# Mutating a minibinder against an Allomuricauda DUF6922 protein

The starting design is a 66-residue minibinder with three helices, set against a DUF6922 domain-containing protein from Allomuricauda. All structures and binding effects here are computed, and none has been measured.

Target: MEKRNVHIDSGIKGDRSIEGIFEKGFFWDVDPSRVFLKKNAGFIIDRILRWSNVPGALDRLEEIYPVGMIKRRAKAHRDIRSNEVFDILSSRYNIPKKDFLYYRSF

Starting binder: GESLRELKERLKRALREVSGDEEFSDRQLFEFFQRLNNAKTDEEYKRVFREIISAIERAIRRRRAQ

Co-folded model of the target and the binder:
């Protein structure tokens, strides 16, 4: 019996899970008690950006993460799949459409 | 009935089976996610999972009938 208990200090003392923070549809495919705000910040930001047409989603995200970080991830996002989301992010963060690295129109 | 965990696993399997299928366009997934977010009870929440799984299973059956 000896699974190595790699207690990576989750490296980040006091890291809180997303449980109870975001609407449950955003993270339907994972256990929210095992997704942490600091450790998994990129995953969380990208997921909320992908579905940022859900009202209030970006407001909630900005309560937790700096706008600069959110904007940089928006510009580099690989999985935005609607014009509506591109329009929302472009307008909210002052990102010209040409500045999205993987921009597509549909 | 099935537990929420079981429904989540069924949906993951179903989505892998129709991966790349435009029948489950981004718009359809968004609508299901909105219904998940609006569900007020665990039973409503589970029902939305069952509905999306049923829709995927119907699409699989239609493809097989071709």
């Amino acid at each position: 019996m000896e699974k190595r208990n790699v207690h990576i200090d989750s490296g980040i003392k006091g890291d809180r899970s997303i449980e109870g923070i975001f609407e449950k549809g955003f993270f339907w495919d994972v256990d929210p008690s095992r997704v942490f705000l600091k450790k998994n910040a990129g995953f969380i930001i990208d997921r909320i950006l992908r579905w940022s047409n859900v009202p209030g989603a970006l407001d909630r995200l900005e309560e937790i993460y700096p706008v600069g970080m959110i904007k940089r991830r928006a510009k580099a996002h690989r999985d935005i799949r609607s014009n509506e989301v591109f329009d929302i992010l472009s307008s909210r963060y002052n990102i010209p459409k040409k500045d999205f690295l993987y921009y597509r129109s549909f | 009935g099935e537990s929420l965990r079981e429904l989540k696993e069924r949906l993951k399997r179903a989505l892998r089976e129709v991966s790349g299928d435009e029948e489950f366009s981004d718009r359809q997934l968004f609508e299901f996610f909105q219904r998940l977010n609006n569900a007020k009870t665990d039973e409503e929440y589970k029902r939305v999972f069952r509905e999306i799984i049923s829709a995927i299973e119907r699409a699989i059956r239609r493809r097989r009938a071709q």

The binder's first helix lies against the target's Trp28 and Asp29. Its second runs past the target's Glu23, Gly25, Trp28, Arg50, Trp51, Asn53 and Val54, and its third reaches Lys24 and Trp28. Each round mutates the parent, meaning the best binder so far, and is judged against it.

## Round 1: Leucine in place of Tyr45

Tyr45, in helix 3, rests against the target's Lys24. How does leucine affect the bound state?

Result: The complex is predicted to be greatly destabilised, so the parent stays. No reliable pose emerges. Lysine's charged tip may favor a polar aromatic neighbour over a purely aliphatic one.

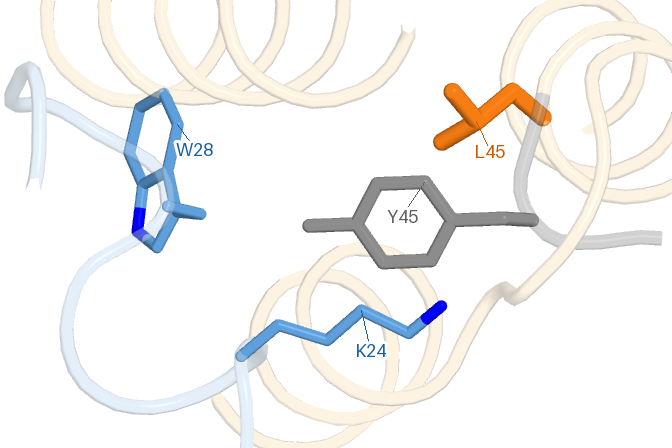
Leucine in place of Tyr45, overlaid on the parent's pose near the target's Lys24 and Trp28, with the old side chain gray, the new orange and target residues blue. Dashes in these pictures mark polar contacts in a single prediction; some don't hold up in repeat predictions, and the text doesn't count them.

## Round 2: Tyrosine in place of Leu11

Leu11, in helix 1, sits against the target's Trp28. Does tyrosine reduce affinity?

Result: Yes, predicted affinity falls sharply, and the mutation is dropped. The binder cannot be placed with confidence, perhaps because the larger ring crowds the space around the tryptophan.

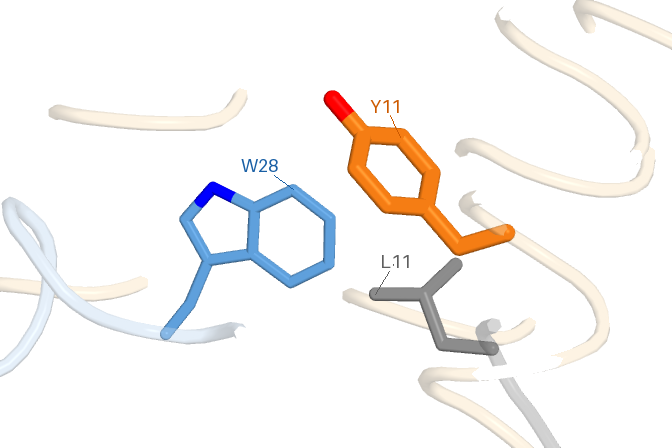
Tyrosine in place of Leu11, with the target's Trp28.

## Round 3: Isoleucine in place of Ala39

Ala39, in a loop, just grazes the target's Lys24. How does isoleucine rate for binding?

Result: Most likely very harmful, by prediction, and it is discarded. The pose becomes uncertain. A bulky, branched side chain may fit this turn poorly.

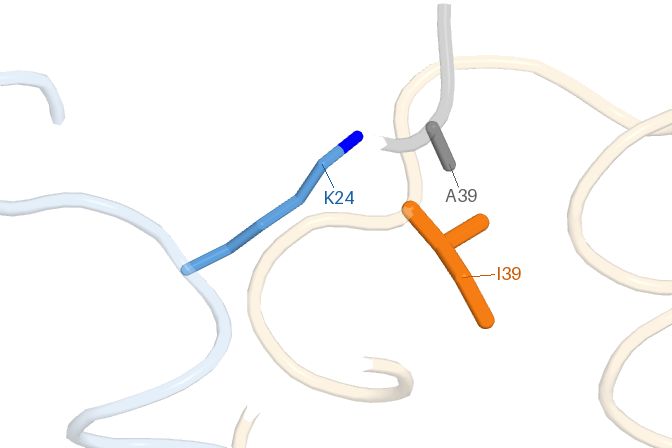
Isoleucine in place of Ala39, overlaid on the parent's pose beside the target's Lys24.

## Round 4: Lysine in place of Phe30

Phe30, in helix 2, touches the target's Trp51, Asn53 and Val54. What does lysine do to the bound state?

Result: The modelled complex is stabilised, and this variant becomes the parent. Lys30 lies along Asn53 and Val54 and hydrogen-bonds to the Asn53 backbone. Elsewhere, the binder's Ala39 gains a backbone hydrogen bond to the target's Lys24. Lysine probably suits this site because its carbon chain can pack while its amine donates a bond that phenylalanine cannot.

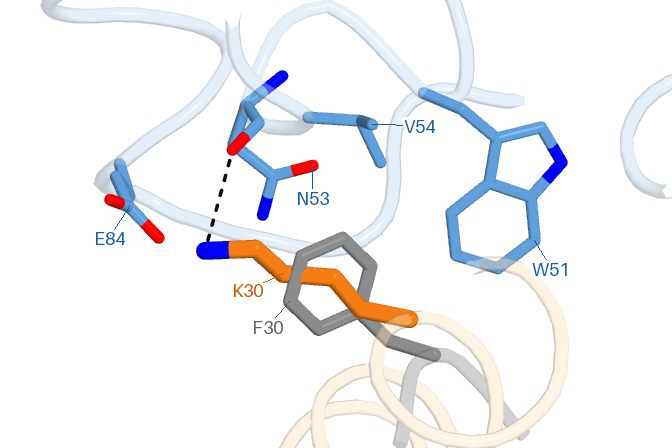
Lysine in place of Phe30, with the target's Trp51, Asn53, Val54 and Glu84.

## Round 5: Alanine in place of Leu15

Leu15, in helix 1, leans on the target's Trp28. Does alanine weaken binding?

Result: Yes, the predicted loss is large, and leucine stays. Ala15 makes no lasting contact with the target. Its methyl group seems too short to help cover the tryptophan ring.

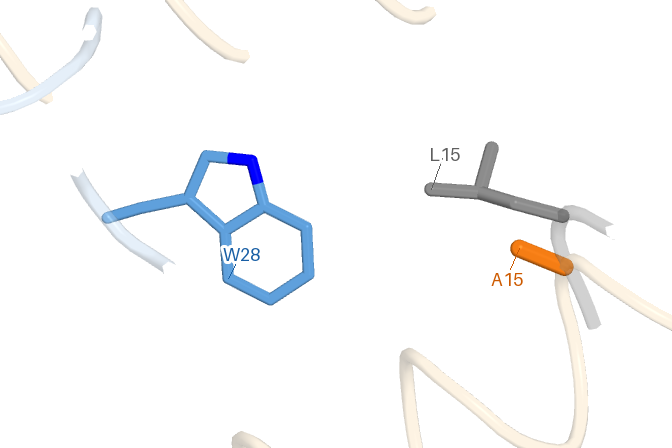
Alanine in place of Leu15, with the target's Trp28.

## Round 6: Isoleucine in place of Phe33

Phe33, in helix 2, meets the target's Gly25, Trp28 and Trp51. How does isoleucine rate?

Result: Most likely highly beneficial, by prediction, and it is carried forward. Ile33 keeps Gly25 and Trp51 and trades Trp28 for the target's Phe26. The binder's Asp26 now touches the target's Arg81, though the bond from the binder's Ala39 to Lys24 is lost. A more compact hydrophobic group may let the helix settle better among these aromatic rings.

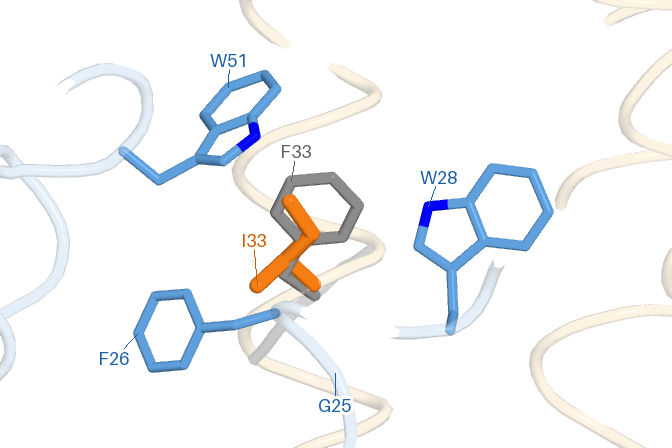
Isoleucine in place of Phe33, with the target's Gly25, Phe26, Trp28 and Trp51.

## Round 7: Isoleucine in place of Leu11

Leu11 still contacts the target's Trp28. How does its isomer affect the bound state?

Result: The computed complex is destabilised, so leucine remains. Ile11 also touches Trp28, so the contacts don't explain the decline. Isoleucine's branching close to the backbone may suit this helical position less well.

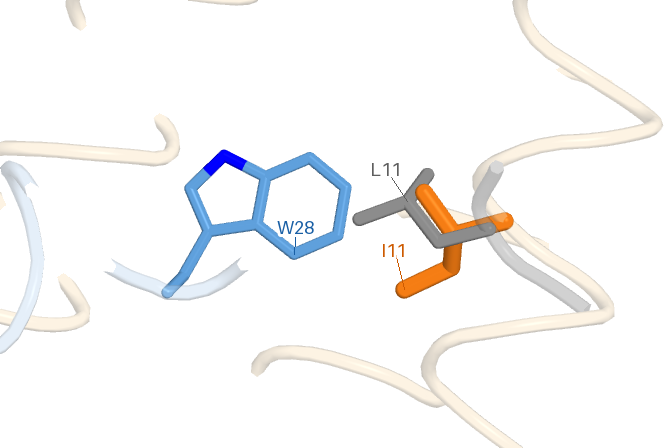
Isoleucine in place of Leu11, with the target's Trp28.

## Round 8: Methionine in place of Leu15, glutamate in place of Ile33

Leu15 touches the target's Trp28, while Ile33 sits against its Gly25, Phe26 and Trp51. Do these mutations reduce affinity?

Result: Yes, predicted affinity drops steeply, and neither is kept. No dependable pose is found. Burying a charge among aromatic rings is plausibly costly, but methionine's share cannot be separated out.

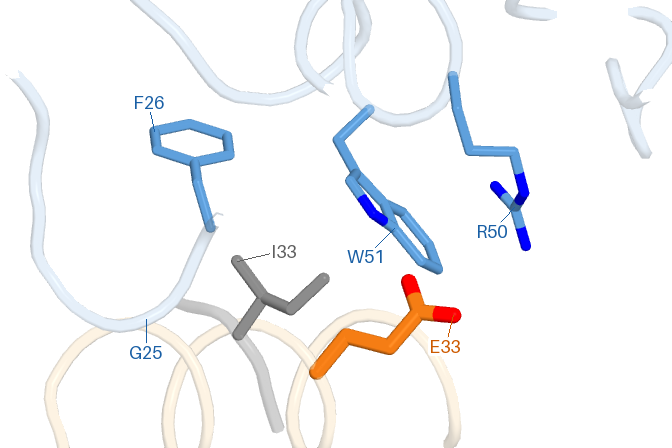
Glutamate in place of Ile33, with the target's Gly25, Phe26, Arg50 and Trp51.

## Round 9: Arginine in place of Leu36

Leu36, in helix 2, nestles against the target's Gly25 and Trp28. How does arginine rate?

Result: It is expected to harm binding severely and is set aside. The binder has no convincing placement. A long, charged side chain probably struggles in this snug, nonpolar spot.

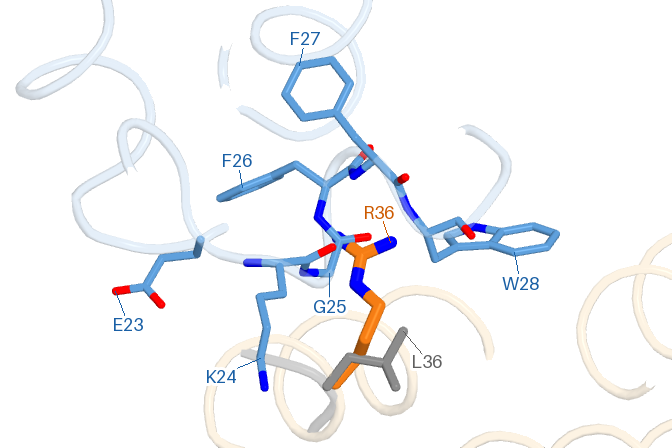
Arginine in place of Leu36, overlaid on the parent's pose with target residues Glu23 through Trp28.

## Round 10: Alanine in place of Ser19, glutamate in place of Tyr45

Ser19, in a loop, has no regular target contact, and Tyr45 lies against the target's Lys24. What does this pair do to the bound state?

Result: It is predicted to be stabilised, and both mutations enter the parent. Ala19 stays clear of the interface. Glu45 keeps the packing against Lys24 and adds a salt bridge, and the binder's Ala39 regains its backbone bond to that lysine. Charge pairing is the likelier explanation, though neither mutation is tried alone.

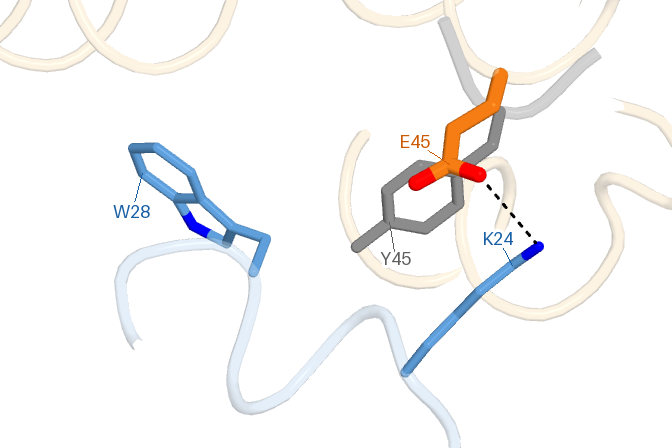
Glutamate in place of Tyr45, with the target's Lys24 and Trp28.

## Round 11: Proline in place of Phe32, arginine in place of Glu45

Phe32, in helix 2, touches the target's Trp28, and Glu45 pairs with its Lys24. Do these mutations lower affinity?

Result: Yes, modelled affinity is far lower, and both are dropped. Pro32 loses the tryptophan, and Arg45 puts positive charge near Lys24. The binder's Glu22 gains a salt bridge to the target's Arg104, but its Lys30 loses contact with Trp51 and its Ala39 loses the bond to Lys24. Helix disruption by proline and charge repulsion could each contribute.

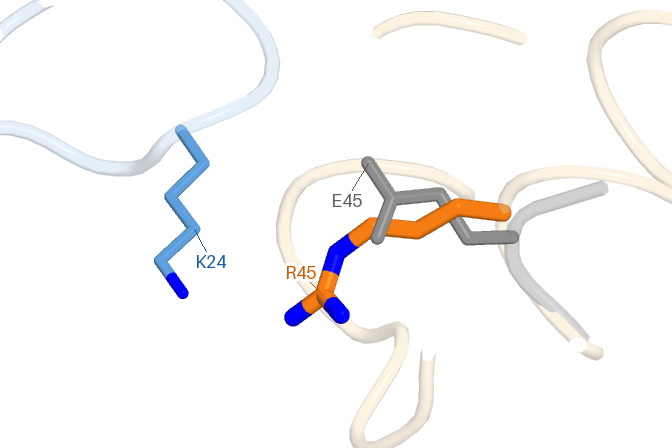
Arginine in place of Glu45, with the target's Lys24.

## Round 12: Glutamate in place of Asp42

Asp42, in helix 3, has no persistent contact with the target. How does glutamate rate?

Result: Most likely neutral, by prediction, so the parent stands. Glu42 doesn't engage the target either, and retaining the charge presumably changes little else.

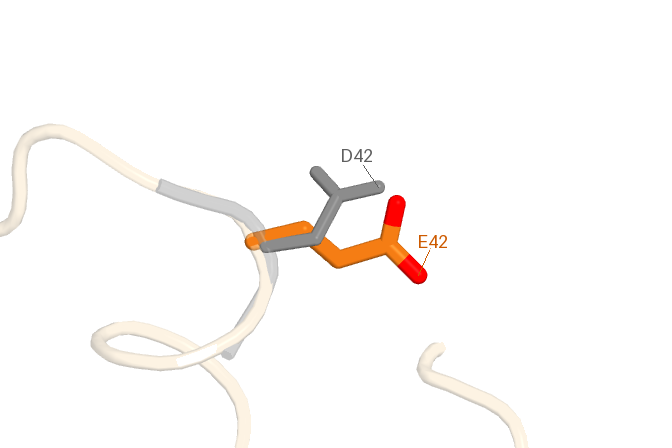
Glutamate in place of Asp42, with no target residue close enough to draw.

## Round 13: Arginine in place of Lys12, isoleucine in place of Ala39

Lys12, in helix 1, touches the target's Trp28 and Asp29 and hydrogen-bonds to the Asp29 backbone. Ala39 makes its backbone bond to the target's Lys24. How does the bound state respond?

Result: It is predicted to be destabilised, and neither mutation is kept. Arg12 retains Trp28 and the hydrogen bond but no longer packs against Asp29. Ile39 loses touch with Lys24, and the binder's Glu45 stops packing there. Round 3 makes isoleucine a suspect, although arginine may contribute.

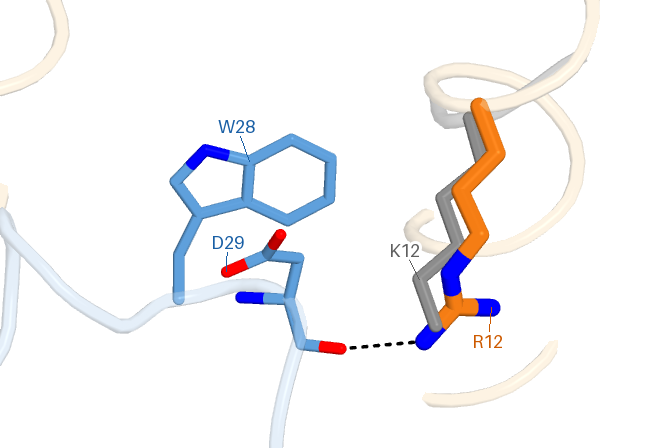
Arginine in place of Lys12, with the target's Trp28 and Asp29.

## Round 14: Leucine in place of Glu45

Glu45 lies against the target's Lys24 and forms a salt bridge with it. Does leucine reduce affinity?

Result: Yes, expected affinity falls greatly, and glutamate stays. As in round 1, no trustworthy pose appears. Leucine offers neither glutamate's charge nor tyrosine's polar ring, suggesting that hydrophobic contact alone serves Lys24 poorly.

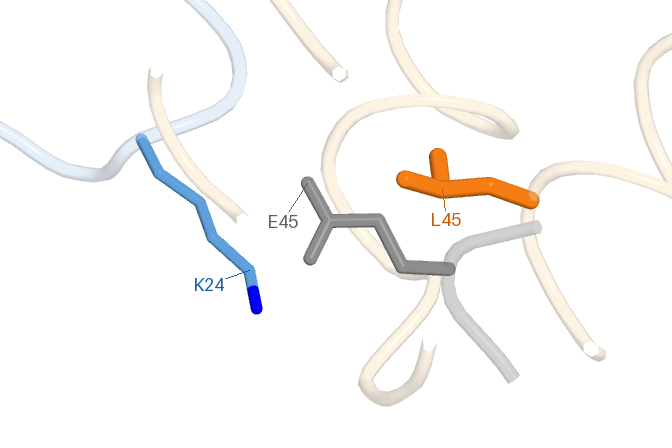
Leucine in place of Glu45, overlaid on the parent's pose beside the target's Lys24.

## Round 15: Alanine in place of Arg35

Arg35, in helix 2, makes no sustained target contact. How does alanine rate?

Result: Predicted binding is about the same, and the parent is retained. Ala35 is likewise uninvolved, so the arginine seems to add little to binding.

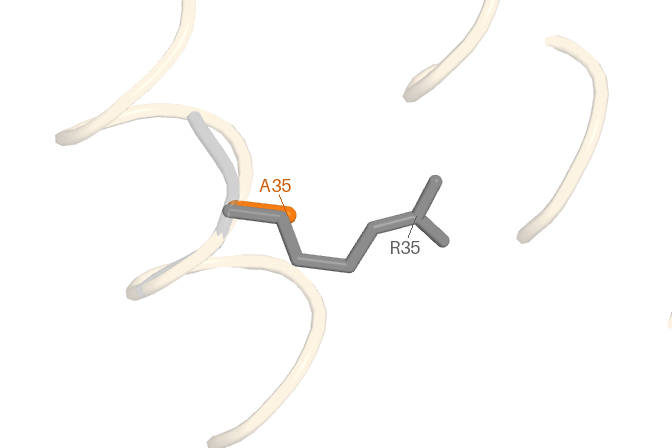
Alanine in place of Arg35, with no target residue near enough to show.

## Round 16: Alanine in place of Arg63

Arg63, late in helix 3, has no steady hold on the target. What does alanine do to the bound state?

Result: The computed bound state is essentially unaltered, and the parent stays. Ala63 also stays out of the interface, which probably explains the indifference.

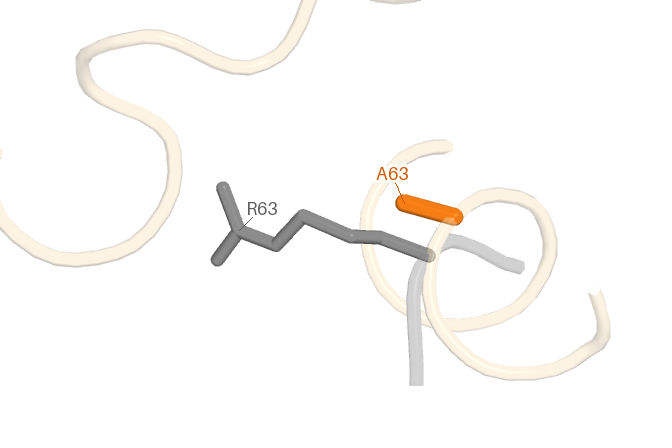
Alanine in place of Arg63, with no target residue within drawing range.

## The best design

The best binder is the one from round 10, carrying Ala19, Lys30, Ile33 and Glu45. Its interface is modelled with confidence, and it is predicted to bind far better than the starting design.

Final binder: GESLRELKERLKRALREVAGDEEFSDRQLKEFIQRLNNAKTDEEEKRVFREIISAIERAIRRRRAQ

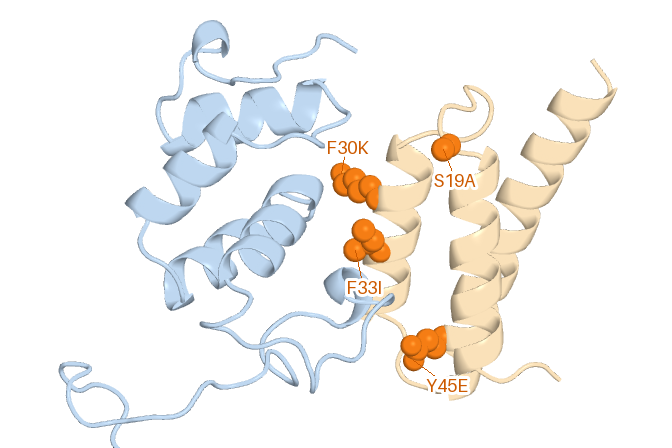
The whole final complex, with the target pale blue, the binder pale orange and side chains that differ from the start as orange spheres.

## What this target wants

The predictions favor a well-fitted hydrophobic surround for the target's Trp28, supplied by the binder's Leu11, Leu15, Phe32, Leu36 and Phe49, with Lys8 and Lys12 hydrogen-bonding to the nearby target backbone. Shape matters: leucine does best of the residues tried at 11, 15 and 36.

On helix 2, they favor a compact hydrophobic isoleucine at 33, facing the target's Gly25, Phe26 and Trp51, and lysine at 30 to reach its Asn53 backbone. The binder's Asp26 and Asn37 add polar links to the target's Arg50 and Gly25, though neither is varied. Near the target's Lys24, the models prefer a small residue at 39 and glutamate at 45.

The predictions argue against shrinking position 15, enlarging 11 or 39, and putting arginine at 36 or leucine at 45. Glutamate at 33, proline at 32 and arginine at 45 also look risky, though each is tested only with another mutation. Positions 35, 42 and 63 tolerate the mutations tried, with no predicted gain.